# Exploring minibinder mutations against a GyrI-like protein

The target is a GyrI-like domain-containing protein from Bacteroidota.

Target sequence: MIPSIKLIPYKKLVGLSLNMSFADNKTAELWRSFMPRRKEIANAISNDLYSLQVYSENFFSQFNPTTEFTKWALVEVTDFNEVPEGMQMFTLPEGQYAVFNYRGSSAKGAEVMGYILQEWLPQSGYQLDNRPHFEVLGEKYKNNSDESEEEIWIPIR

Starting binder sequence: MNEYFSSKSATPEQRKKILEELKNYPIAGSPIFAVFMMAKKNKIKITMEDLKELAEEFVKLQQ

Computed backbone of the complex, before any changes:
């Protein structure tokens, strides 16, 4: 799997967040709370959904599956003037990413994460940067399908 | 009980499989993360104690 290297400007996003860990993953709970409210976001740039993780600086180098991180379900917006009640603003900093096009179900997500972080990254000449990791779920995303396509964005420096 | 961990220890065969596949991995970052991801790759649920023990064994194999 060969990624594209992309430098992107900052992004404005709106959505919901939930603290969780690898040992107590609450991703389904987060999306169940967000999806019924998605249409409340009036100024979305596109229909793309952002599944985003904010990790502490040493999260993977000192990995413990009980260590908490914040997961976000987000939509990119033009501005923060129309944020729905109870939703939160998120500013994604500009920066460089390795972008992997993934085809497959979410059930293989652990295998792909392991490949990227344990095999690809160490041999890439890049280092993990302390910025959010995220997936972009676009038109080709299909829940529980081996034909689903999504982008996996890894912050690098 | 979450989807990543078992209340029941991994079998000797499951532990051996994880360690055999790990010996072909380059050492890069956390041994605990490497074991965790290898267990998930092989669809083997382990206990937290299994994770720690296998990570220690993995480190010893690299020395």
């Amino acid at each position: 799997m060969i990624p594209s290297i992309k430098l992107i400007p900052y992004k404005k996003l709106v959505g919901l967040s939930l603290n969780m860990s690898f040992a107590d993953n609450k991703t389904a709970e987060l999306w169940r709370s967000f999806m019924p409210r998605r249409k409340e976001i009036a100024n979305a740039i596109s229909n793309d959904l952002y599944s985003l993780q904010v990790y502490s600086e040493n999260f993977f180098s000192q990995f413990n599956p009980t260590t908490e991180f914040t997961k976000w379900a987000l939509v990119e917006v033009t501005d923060f003037n129309e944020v729905p009640e109870g939703m939160q603003m998120f500013t994604l900093p500009e920066g460089q990413y390795a972008v992997f096009n993934y085809r497959g179900s979410s059930a293989k997500g652990a295998e792909v994460m392991g490949y990227i972080l344990q095999e690809w990254l160490p041999q890439s000449g890049y280092q993990l940067d302390n910025r959010p990791h995220f997936e972009v779920l676009g038109e080709k995303y299909k829940n529980n399908s081996d034909e689903s396509e999504e982008e996996i964005w890894i912050p690098i420096r | 009980m979450n989807e990543y961990f078992s209340s029941k220890s991994a079998t000797p065969e499951q532990r051996k499989k994880i360690l055999e596949e790990l010996k072909n991995y380059p050492i890069a970052g956390s041994p605990i993360f490497a074991v965790f991801m290898m267990a998930k790759k092989n669809k083997i649920k382990i206990t937290m104690e299994d994770l720690k023990e296998l990570a220690e064994e993995f480190v010893k194999l690299q020395q």

Every structure and binding outcome here is a computed prediction, and none has been measured in the lab.

## Trial 1: L51G

If the binder is given L51G, it is predicted to bind worse than the starting design. Leu51, in the binder's third helix, rests against Pro65 in a target loop. Glycine has no side chain to offer that ring and tends to loosen helices, so either effect could be responsible. The variant has no reliable bound structure, and the starting design remains the template, the best design so far on which each trial builds.

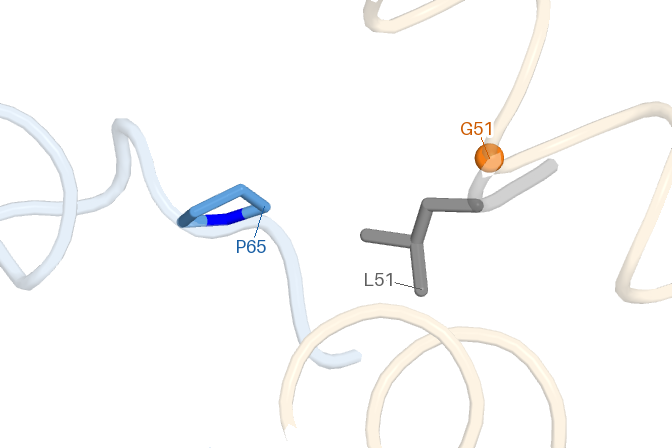
L51G beside target Pro65, with the old side chain in gray, the new residue in orange and the target in blue. Throughout, dashed lines are the polar contacts of just the one model drawn; some don't hold up in repeat predictions, and the text doesn't count them.

## Trial 2: F33V

Predicted affinity after F33V stands below that of the template. From the binder's second helix, Phe33 reaches the target's loop residues Phe60 and Phe63 and its helical residues Met113, Leu117 and Gln118. Valine is probably too short to span this largely hydrophobic patch, although the variant's placement is uncertain. Phe33 stays.

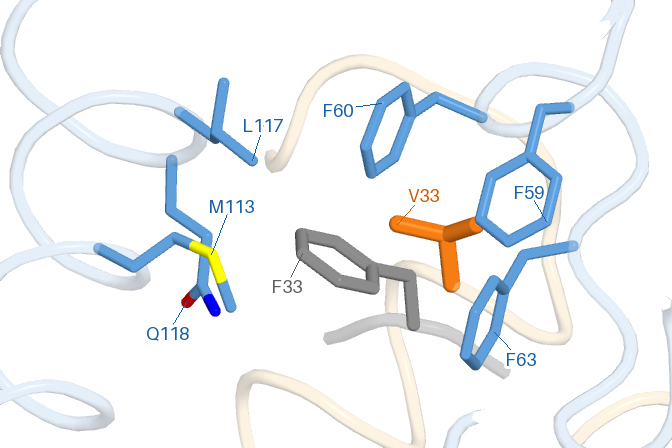
F33V among target Phe59, Phe60, Phe63, Met113, Leu117 and Gln118.

## Trial 3: F5L

Assuming the binder acquires F5L, the complex is expected to be about as stable as before. At this loop position, leucine touches target Ala23 and Pro65 just as phenylalanine does. Changes elsewhere may offset one another: binder Lys41 gains a salt bridge to target Glu111, for example, while binder Tyr4 loses contact with target Phe22 and Asn25. The mutation is not carried forward.

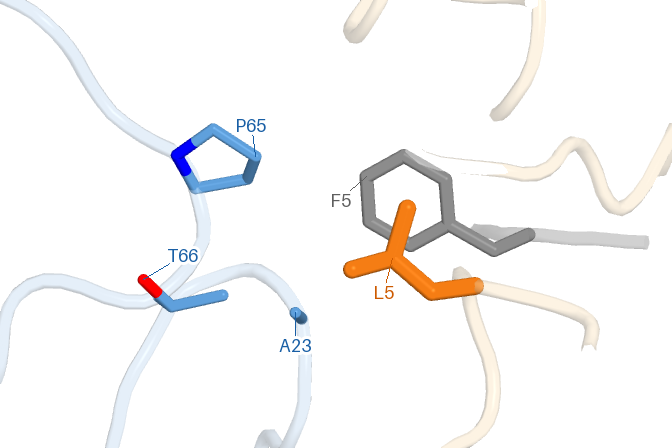
F5L near target Ala23, Pro65 and Thr66.

## Trial 4: M37Y

Given M37Y, the binder is predicted to bind the target better. Met37, in the binder's second helix, touches Ala110, Met113 and Gly114 on the target helix. Tyrosine instead lies along Gly114, Tyr115, Gln118 and Glu119, and forms a hydrogen bond to Glu119.

A glycine leaves room on a helix surface, which plausibly suits a flat ring whose hydroxyl can reach the carboxylate beyond. Target Glu119 also gains a salt bridge with binder Lys41 and loses its hydrogen bond with binder Tyr25. M37Y becomes part of the template.

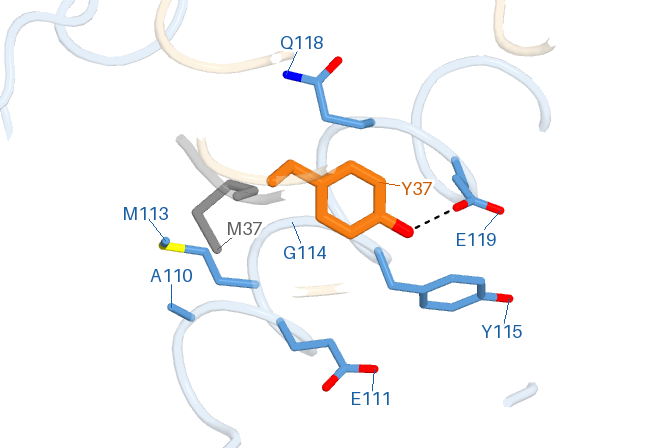
M37Y alongside target Ala110, Met113, Gly114, Tyr115, Gln118 and Glu119.

## Trial 5: Y37L

Computed affinity after Y37L falls below the template's. Leucine is hydrophobic, but it has neither a flat ring to lay over target Gly114 nor a hydroxyl for target Glu119. Those are likely reasons for the drop, though the complex is too uncertain to show what leucine touches. The template keeps Tyr37.

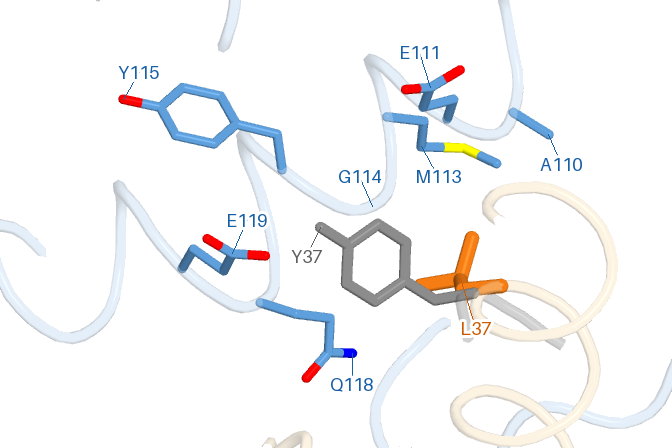
Y37L with target residues including Gly114, Tyr115, Gln118 and Glu119.

## Trial 6: F33V

Assuming the template, now carrying Tyr37, acquires F33V, the complex is predicted to be far less stable. As before, the variant cannot be placed reliably. The tyrosine apparently cannot make up for losing the ring that links target Phe60 and Phe63 with Met113, Leu117 and Gln118. Phe33 is retained.

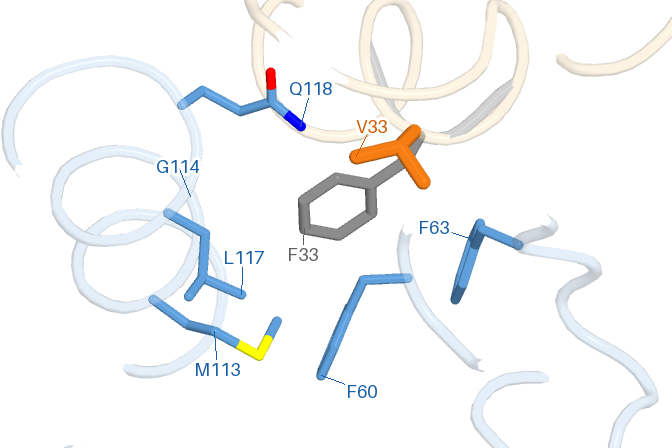
The F33V variant laid onto the earlier design's pose, near target Phe60, Phe63, Met113, Gly114, Leu117 and Gln118.

## Trial 7: I32E

If the binder receives I32E, it is expected to bind the target far better. The contacts do not explain why: both isoleucine and glutamate, in the binder's second helix, lean on target Phe63. Glutamate may suit the start of a helix better, or be more comfortable in water at the rim of the interface, but both ideas are conjecture. I32E joins M37Y in the template.

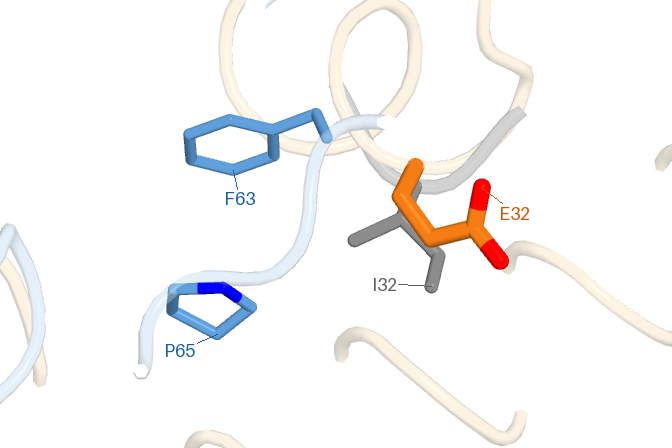
I32E next to target Phe63 and Pro65.

## Trial 8: F5L

Predicted affinity after F5L stands far below that of the current template. Binder Phe5 now touches target Phe22 as well as Ala23 and Pro65, and leucine keeps only the latter pair. Binder Phe36 also loses target Ala110, binder Met48 loses target Ala23, and the salt bridge from binder Lys43 to target Glu111 disappears.

The same mutation is neutral in trial 3, where the ring has no Phe22 contact to lose. This suggests that a substitution's cost depends on how the rest of the binder sits. Phe5 stays.

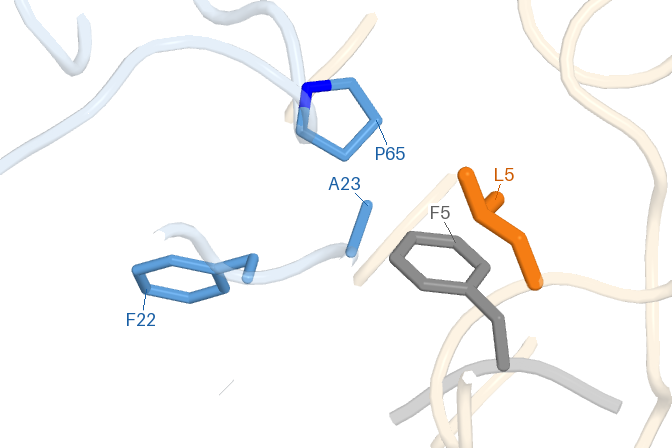
F5L beside target Phe22, Ala23 and Pro65.

## Trial 9: Y25K

With Y25K, the modelled complex is about as stable as before. In this template, the binder's loop residue Tyr25 has no consistent partner on the target, whereas lysine forms a salt bridge with target Glu119. Surface salt bridges often add little because both charges are already well hydrated, which may be the case here. The template is unchanged.

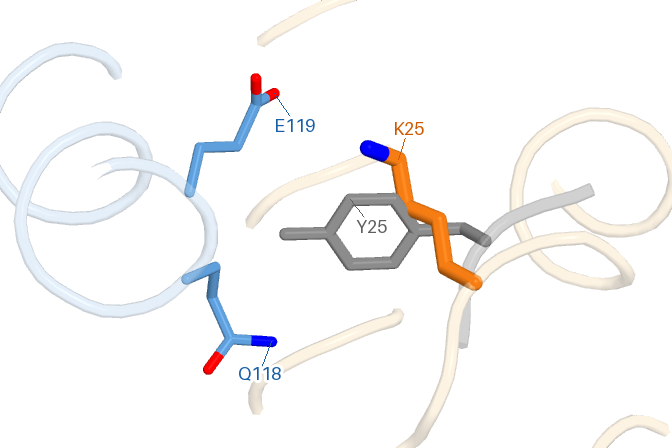
Y25K near target Gln118 and Glu119.

## Trial 10: G29Q

If the binder is given G29Q, it is predicted to bind much as the template does. Gly29 sits in a binder loop and makes no lasting contact. Glutamine reaches target Phe60, Leu117 and Gln118, forms a hydrogen bond to the backbone of Leu117, and makes another from its own backbone to Gln118. The cost of stripping water from a polar amide beside hydrophobic residues may cancel these gains. The mutation is not kept.

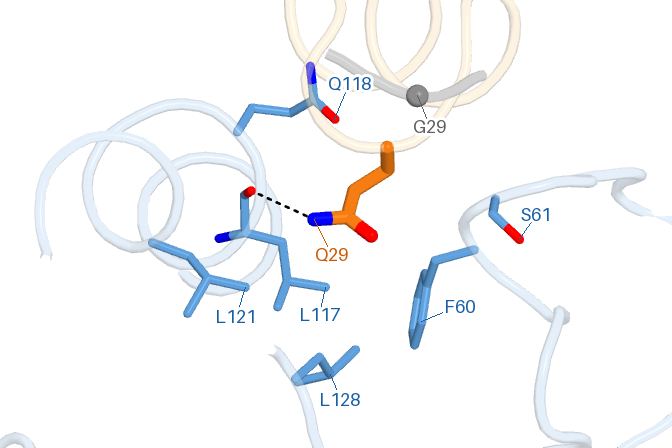
G29Q among target residues including Phe60, Ser61, Leu117 and Gln118.

## Trial 11: Y37F

Computed affinity after Y37F lies far below the template's. Only a hydroxyl is removed, yet the ring loses target Tyr115, Gln118 and Glu119, including the hydrogen bond, and touches just Glu111 and Gly114. Binder Lys40 also parts from target Glu111. The hydroxyl seems to do double duty, bonding to Glu119 and holding the ring in place along the helix. Tyr37 remains.

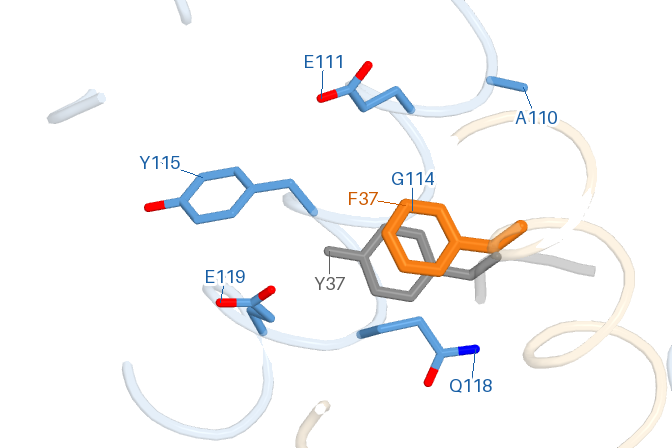
Y37F alongside target Glu111, Gly114, Tyr115, Gln118 and Glu119.

## Trial 12: Y37R

Assuming the binder acquires Y37R, the complex is expected to be far less stable. Arginine could in principle pair with target Glu119, but no dependable bound structure emerges. Its flexible, charged side chain is probably a poor substitute for a rigid ring lying against target Gly114 and Tyr115. The template again keeps Tyr37.

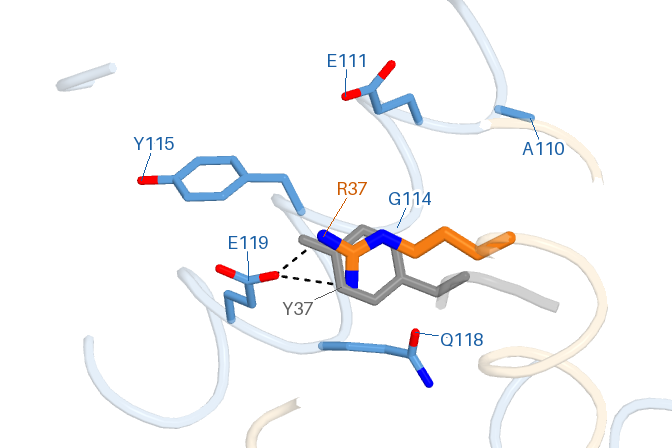
Y37R with target Ala110, Glu111, Gly114, Tyr115, Gln118 and Glu119.

## Trial 13: G29L

Given G29L, the binder is predicted to bind the target better. Where glycine has no regular partner, leucine nestles against target Phe60 and Leu117, and the backbone of nearby binder Ile27 gains a hydrogen bond to target Gln118. Glutamine reaches the same hydrophobic pair in trial 10 without benefit, so a nonpolar side chain appears to matter more than simply filling the space. G29L enters the template alongside I32E and M37Y.

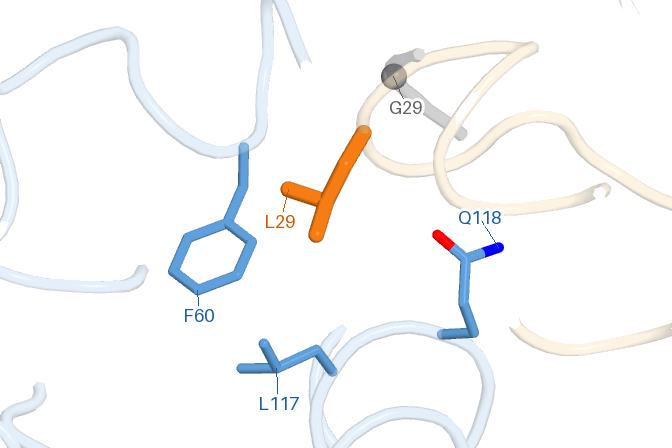
G29L beside target Phe60, Leu117 and Gln118.

## Trial 14: P26E

Predicted affinity after P26E stands far below that of the template. Both proline and glutamate only graze target Gln118 from this binder loop, so direct contact explains little. However, Gln118 loses its hydrogen bond to the backbone of binder Ile27 and its contact with binder Phe33. Proline restricts the backbone and may hold the loop in a useful shape. New hydrogen bonds from binder Asn2 to the target backbone evidently do not compensate, and Pro26 stays.

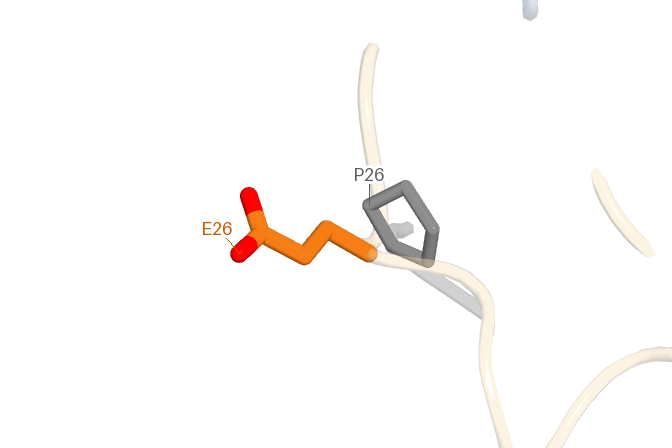
P26E on the binder, with no target residue close enough to be drawn.

## Trial 15: S30N

With S30N, the modelled complex is far less stable. The binder's loop residue Ser30 forms a hydrogen bond to the backbone of target Phe60 and touches Ser61. Asparagine keeps both, adding a bond to the Ser61 backbone and a contact with target Phe63.

Meanwhile, binder Glu32 and Phe36 both lose Phe63, and binder Ile27 loses its backbone bond to target Gln118. The larger side chain seems to win its contacts at its neighbors' expense. Ser30 is retained.

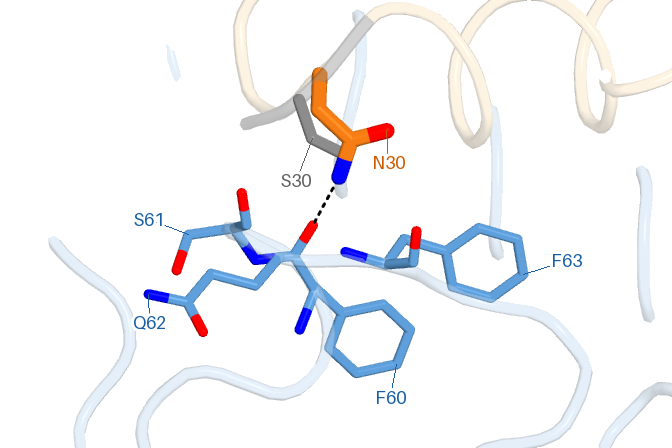
S30N next to target Phe60, Ser61, Gln62 and Phe63.

## Trial 16: F36L

If the binder receives F36L, it is expected to bind the target worse. Phe36, in the binder's second helix, spans target Phe22, Phe63 and Ala110, while leucine reaches only Phe63. Binder Lys40 also loses Ala110, and the bond from binder Ile27 to target Gln118 goes. Leucine probably lacks the breadth to bridge these separate parts of the target, and Phe36 stays.

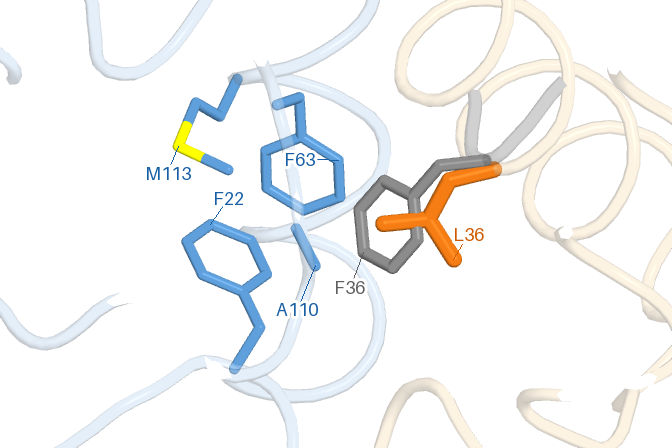
F36L among target Phe22, Phe63, Ala110 and Met113.

## What this target wants from a binder

The best design overall carries G29L, I32E and M37Y. It is predicted to bind far better than the starting design, with a confidently modelled interface.

Final binder sequence: MNEYFSSKSATPEQRKKILEELKNYPIALSPEFAVFYMAKKNKIKITMEDLKELAEEFVKLQQ

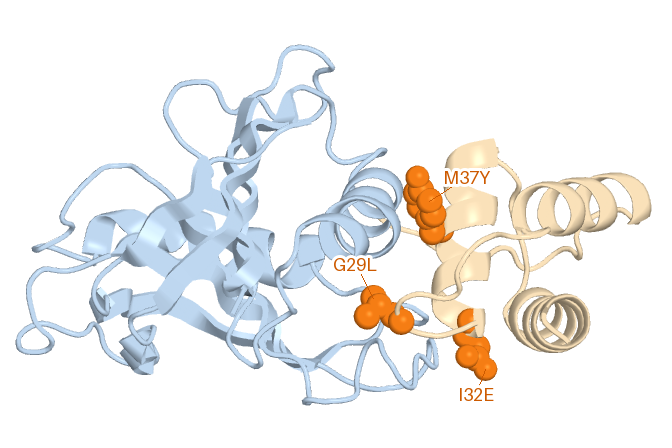
The whole final complex, with the target in pale blue, the binder in pale orange and the side chains changed by G29L, I32E and M37Y as orange spheres.

The predictions favor an aromatic face on the binder's second helix. Phe33 covers the target's hydrophobic patch around Phe60, Phe63, Met113 and Leu117, while binder Phe36 bridges target Phe22, Phe63 and Ala110. Position 37 does best with tyrosine, its ring over target Gly114 and its hydroxyl bonded to Glu119. Glutamate is strongly preferred to isoleucine at position 32, for reasons the contacts leave open.

Around that face, the predictions favor nonpolar side chains: binder Leu29 against target Phe60 and Leu117, binder Phe5 against target Phe22 and Pro65, and binder Leu51 against that same proline. In the loop leading into the second helix, they favor keeping Pro26 and the small Ser30, which seem to help their neighbors sit well.

The changes to avoid, by these predictions, are shrinking the binder's phenylalanines at 5, 33 and 36, stripping the side chain from Leu51, and replacing Tyr37, even with phenylalanine. Extra polar contacts are no guarantee either: those made by binder Lys25, Gln29 and Asn30 bring no gain in predicted affinity.